User: The target is a bacterial methylated-DNA--protein-cysteine methyltransferase: MMYHWIMDSPVGGLLLEGYDDRLHFIHFDASPPPIPHLGSKQAESPFREAIRQLSAYFSGELKTFSLDIHLEGTPFQLKVWQALREIPYGRTASYGDIARRIDNPRASRAVGGANHRNPLPIVIPCHRVIGADGRLVGFGGGITVKESLLNLEKAYLKGQNRA

The starting design is an 86-residue minibinder: PSERLKNLAEELKKTFPGKEFAKSLDKLLKDYEKGLYNDDEFEAAIWNIIVKYVKKEDADELEKILKKHDVREDDRKDVVKDVRKK

The two are predicted to dock like this:
């Protein structure tokens, strides 16, 4: 049974979708708003752990996710998304860095495409990938959300050092 | 699958000698038809096969083919540069 739920967040409503008690999708608030998959049921209970961890992330209490997730994509996309999970909180990598990490240094454009199509943003930290020149491109949630997530991580690292 | 990209891979295979080159492109084309690659992924795989197998002496012919098939200038220059370095 596919389920969906919208949680509040500092970057707007997040549409969560899951199947068989695994998190499958996170969609940012947008115009037009994201629509749940046809036939999915609205329910909060399948997402209680995801909501807890996402809330802790936004409050600065959680820096590494430990959720049961499901990923579908091309073999290349799966390699990219796994490499993204290795970018530490508050750090960034370039598209070229990721291409090199997956042993495919000519694939920076394909990495950008995979980054944009990340089904689980925040949990798989596609917002931490930036252009070599610092440009904020290749993020499915738009530049404003990407900046907000990067600034949030930077601010909590700075506040942690001063607490 | 993109007909332009399939035509590029077929012309490369026809133009440059080598059993391993042809075998690598045939496998890539088959996997592309199966949906194992999207277009950007397929292009990156072509570049890797080119740099691995196309000889330095063939760099000028390679550049002509890449231009004929409207390969992006930055990709074309990068791939041809690496072939010329061999």

Where do they meet?

Expert: Binder helices 3 and 5 face a site that includes the target's T74, F76, N104, R106, A107, R109 and A110. All structures and outcomes here are computational predictions, not assay results.

User: Is the binder's N38D candidate predicted to bind more strongly or more weakly?

Expert: Neither; about equally. Loop residue N38 has no steady target contact, while D38 forms a salt bridge with the target's R117. The charges match, yet bring no clear gain, so the starting design remains the baseline.

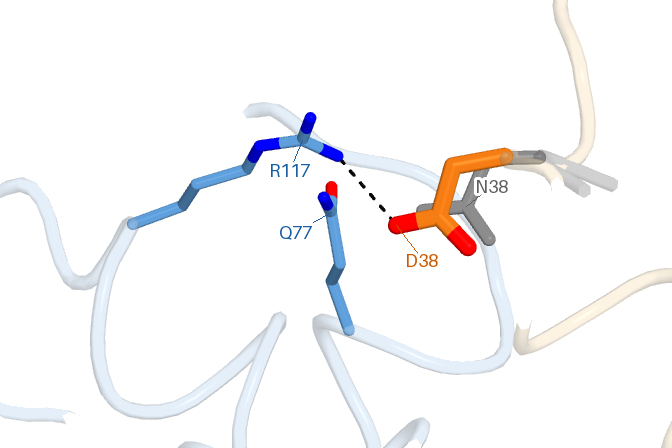
N38D near the target's Q77 and R117, with old side chains gray, new ones orange and target residues blue. Here and below, any dashes link polar atoms that lie close in one sampled model; the text counts only contacts that most of the models share.

User: What would you expect from D40Y?

Expert: Expect much weaker binding. D40, on helix 3, rests against the target's R109 and A110, and with tyrosine the complex cannot be modelled reliably. The ring may be too bulky there. The mutation is dropped.

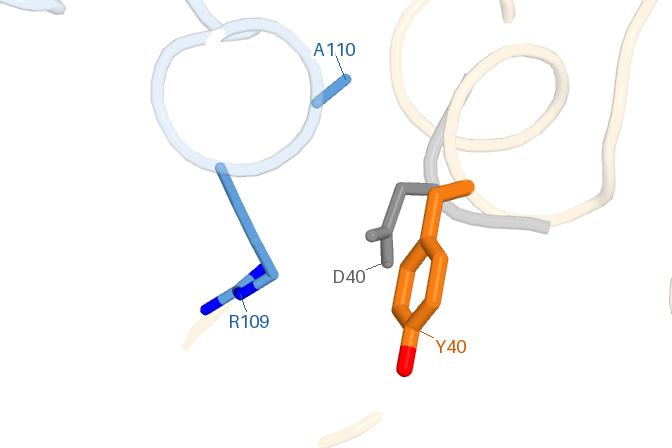
D40Y with the target's R109 and A110.

User: What does P17T do?

Expert: It leaves predicted binding essentially unchanged. Neither proline nor threonine at this loop position holds a contact with the target, and the baseline stays.

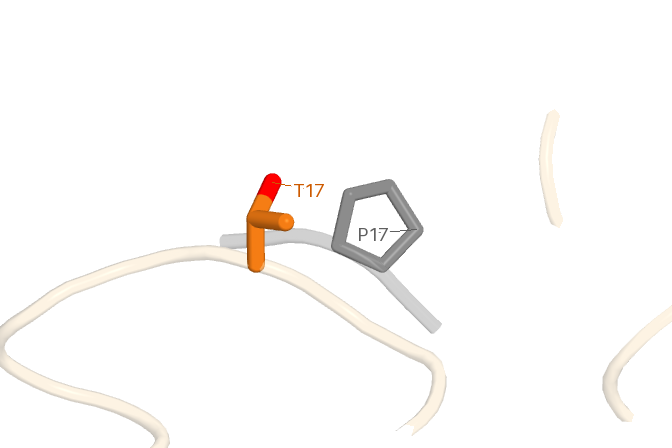
P17T, with no target residue close enough to draw.

User: If the baseline acquires W47M, which way does binding move?

Expert: It is predicted to stay flat. W47, on helix 3, lies against the target's R106, which methionine only grazes. The large ring seems dispensable here, but with nothing gained, W47 stays.

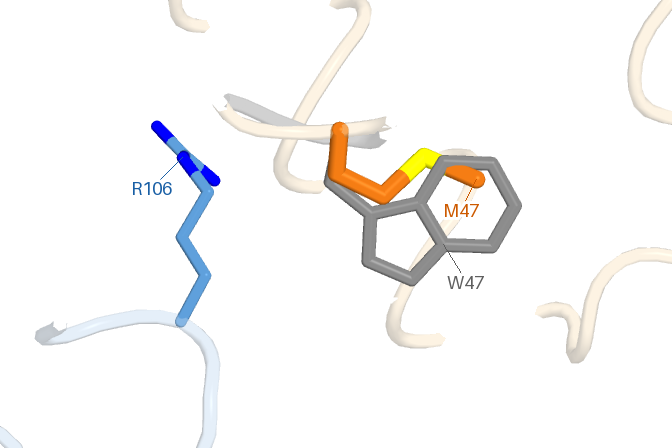
W47M with the target's R106.

User: Stronger or weaker for H69Y?

Expert: Stronger, by prediction. Neither residue at this helix 4 position keeps a target contact, so contacts don't explain the gain. Tyrosine might help the binder's own fold, but that is a guess. H69Y joins the baseline.

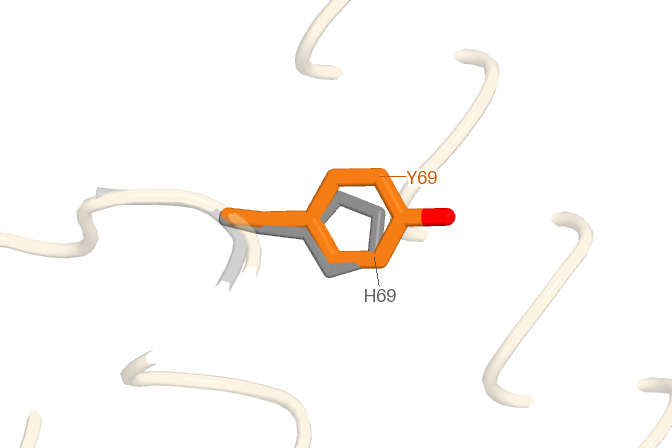
H69Y, with no target residue near enough to show.

User: What should I expect with V79D?

Expert: Expect far weaker binding. V79, on helix 5, has no lasting target contact, yet the aspartate candidate has no dependable docked arrangement. Putting a charge in place of a hydrophobic side chain may disturb how that helix sits. V79 stays.

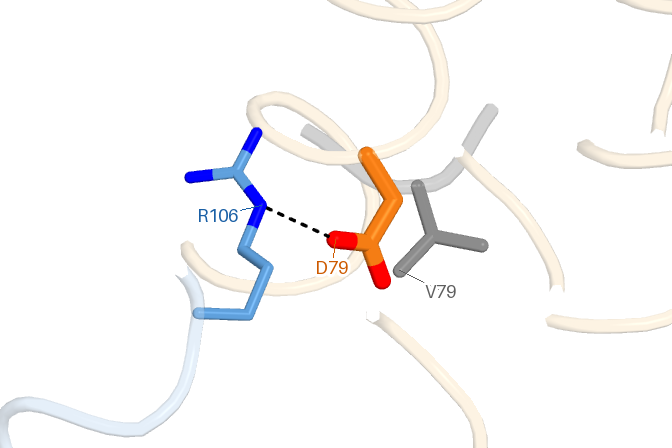
V79D with the target's R106.

User: Explain what K14E and W47F do together.

Expert: They impair predicted binding. Position 14, on helix 1, makes no steady target contact either way. F47 actually leans more fully on the target's R106 than W47, which only brushes it in this baseline. Contacts don't account for the loss, neither mutation can be singled out, and both are dropped.

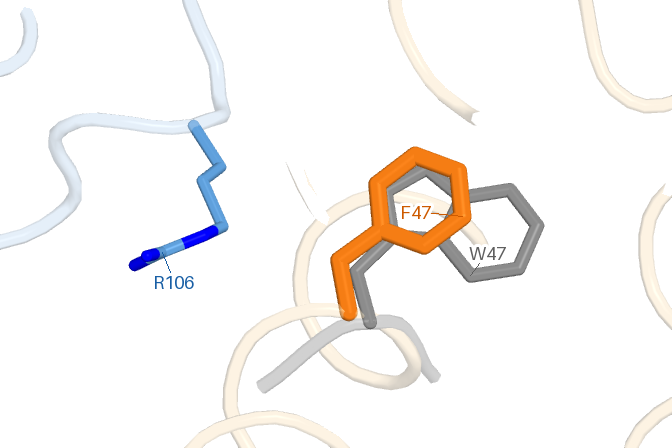
W47F with the target's R106.

User: Which direction does binding take with L36F and E41S?

Expert: Sharply downward in the prediction, with no trustworthy placement on the target. Loop residue L36 skims the target's T74 and P75. E41, on helix 3, hydrogen-bonds to T74 and lies against T74 and F76. Serine may be too short to do that, or phenylalanine may crowd the edge. Neither is kept.

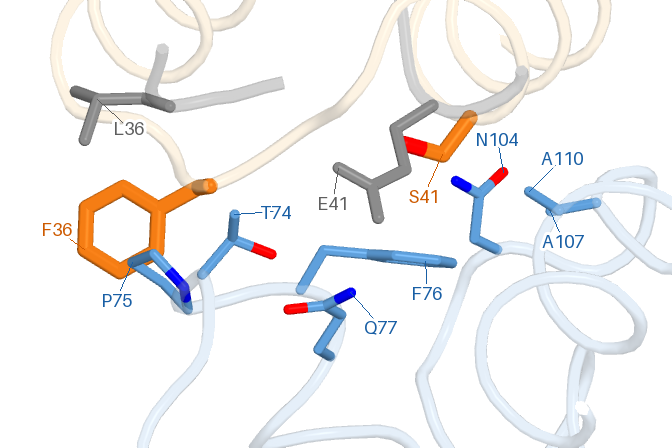
E41S and L36F with the target's T74, P75, F76, Q77, N104, A107 and A110.

User: Is E41Q with A44D stronger or weaker?

Expert: Much weaker, as modelled, and the binder's position becomes uncertain. Glutamine keeps E41's length but loses its charge, possibly weakening the hydrogen bond to the target's T74. A44, on helix 3, sits against the target's A107, where aspartate might bury a charge beside a methyl group. Either could be responsible, and both are dropped.

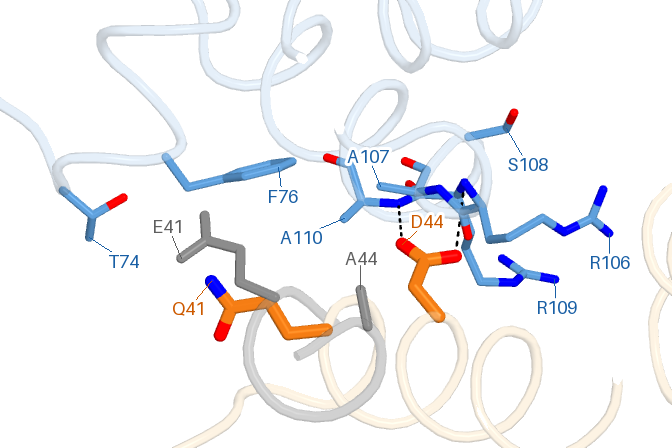
A44D and E41Q with the target's T74, F76 and R106 through A110.

User: What would you expect from D40Q plus R72Y?

Expert: Expect roughly unchanged binding. Q40 touches the target's A110 as D40 does. In a binder loop, Y72 keeps R72's contact with the target's R109 without the nearby like charge, and the binder's W47 settles against R106. Removing that repulsion sounds helpful, but the pair gives no net gain, so the baseline stands.

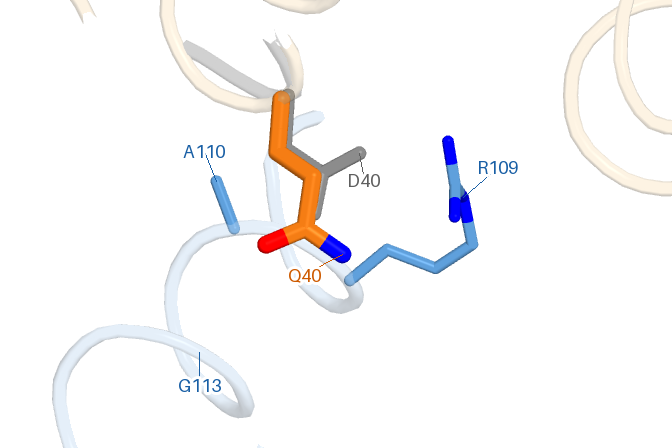
D40Q with the target's R109, A110 and G113.

User: What do L36N and E43R do?

Expert: They severely impair predicted binding, leaving no reliable model of the complex. L36 lightly touches the target's T74 and P75, and E43, on helix 3, brushes R109. Arginine at 43 may repel R109, while asparagine at 36 gives up a hydrophobic side chain. Their effects can't be separated, and neither is kept.

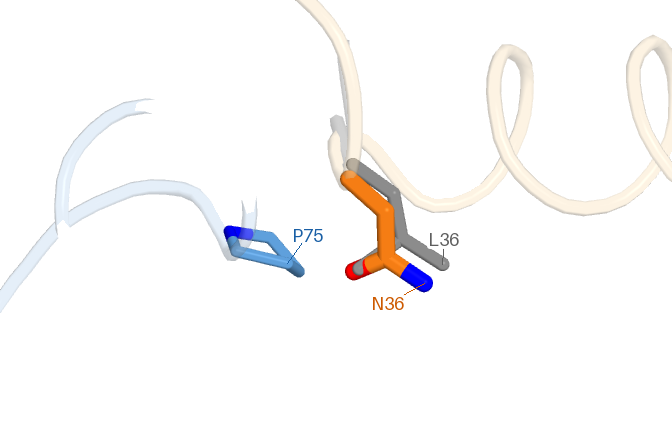
L36N with the target's P75.

User: Where does binding go if the baseline acquires A44V?

Expert: Upward, the prediction says. A44 touches the target's A107, and valine reaches R106 as well. Its extra methyl groups plausibly fill space against the alanine and the arginine's hydrocarbon stem without adding charge. A44V joins H69Y in the baseline.

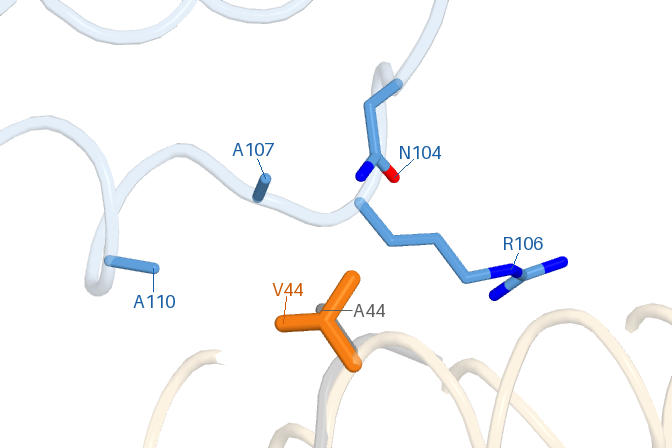
A44V with the target's N104, R106, A107 and A110.

User: Stronger or weaker for N48H?

Expert: Far weaker, by prediction. N48, on helix 3, hydrogen-bonds to the target's N104, and with histidine no convincing bound arrangement emerges. Histidine can hydrogen-bond too, so the small amide's size and geometry probably matter. N48 stays.

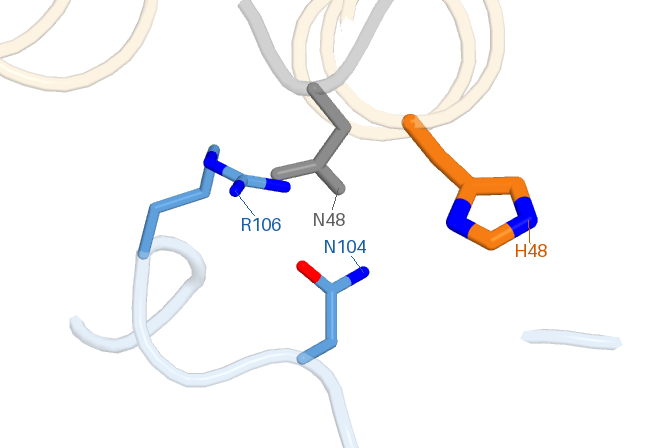
N48H with the target's N104 and R106.

User: What should I expect from E41A with V79A?

Expert: Expect much weaker binding, with the docking left in doubt. Alanine cannot make E41's hydrogen bond to the target's T74 and offers less surface to F76. V79 only grazes R106 here, though shrinking it could unsettle helix 5. Both are dropped. Each candidate altering E41 fares badly, but each also carries another mutation.

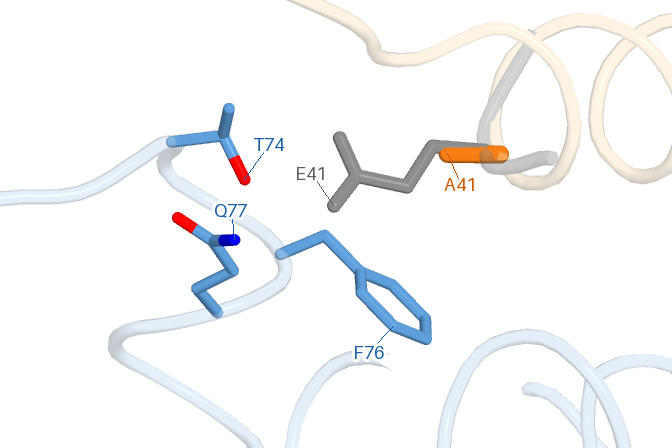
E41A, laid onto the earlier design's pose, with the target's T74, F76 and Q77.

User: Explain what N38D and D40L do together.

Expert: They enhance predicted binding. N38 now skims the target's T74 and Q77, and D38 adds a light touch on R117. D40 contacts A110 in this baseline, whereas L40 lies against both R109 and A110. The binder's N48 also gains a hydrogen bond to R106.

Leucine plausibly suits that alanine and arginine stem, being nonpolar yet smaller than tyrosine. N38D alone was neutral earlier, which hints at D40L, but leucine is never tried alone. Both enter the baseline.

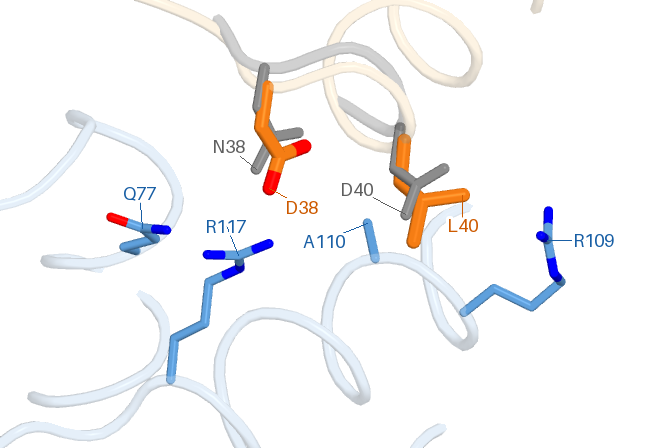
D40L and N38D with the target's Q77, R109, A110 and R117.

User: Which way does binding move with N48I and D78P?

Expert: Steeply downward in the prediction, and the binder has no credible placement. Isoleucine cannot make N48's hydrogen bonds to the target's N104 and R106. Proline removes D78's salt bridge with R106 and may distort helix 5. Either could suffice, and neither is kept.

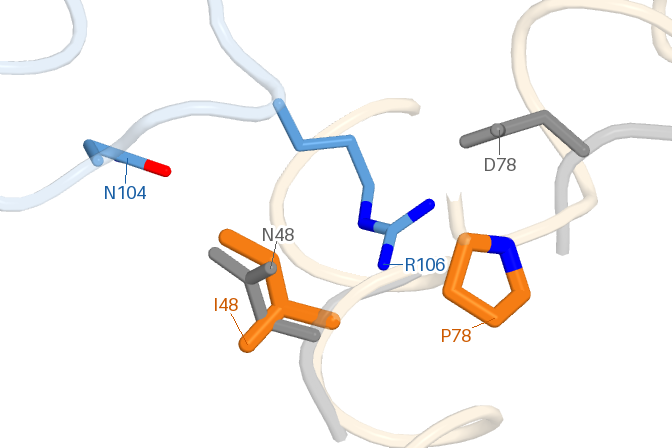
N48I and D78P, laid onto the earlier design's pose, with the target's N104 and R106.

User: Which design is best overall?

Expert: The one carrying N38D, D40L, A44V and H69Y. It is predicted to bind far better than the start, with a confidently modelled interface: PSERLKNLAEELKKTFPGKEFAKSLDKLLKDYEKGLYDDLEFEVAIWNIIVKYVKKEDADELEKILKKYDVREDDRKDVVKDVRKK

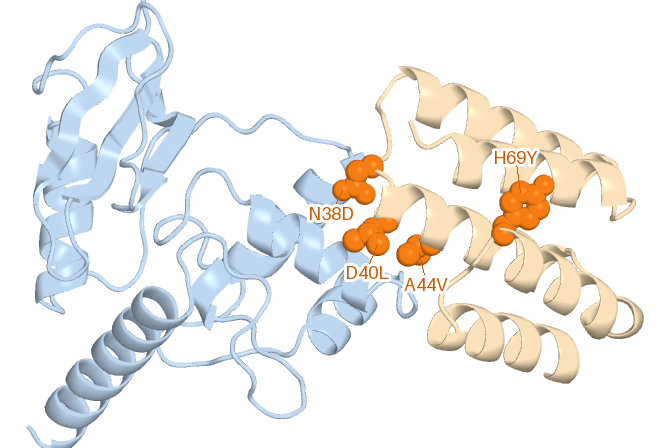
The final complex, with the target pale blue, the binder pale orange and side chains that differ from the start as orange spheres.

User: So what does this target want from a binder?

Expert: The predictions favor modest hydrophobic side chains on helix 3: V44 against the target's R106 and A107, and probably L40 against R109 and A110. Beside them, they favor keeping the small amide N48 for hydrogen bonds to N104 and R106, and E41 for T74 and F76, though the evidence for E41 comes only from paired mutations.

Acidic binder residues meet the target's arginines in the final model: E43 and D75 pair with R109, and D78 and D82 with R106. At the edge, the binder's L36 rests on the target's P75. The binder's W47 contacts R106, though methionine serves about as well, and Y69 is favored for reasons the contacts don't reveal.

The predictions argue against tyrosine at binder position 40, histidine at 48 and aspartate at 79. Less certainly, since these come in pairs, they warn against replacing L36 or E41, aspartate at 44, arginine at 43, isoleucine at 48 and proline at 78.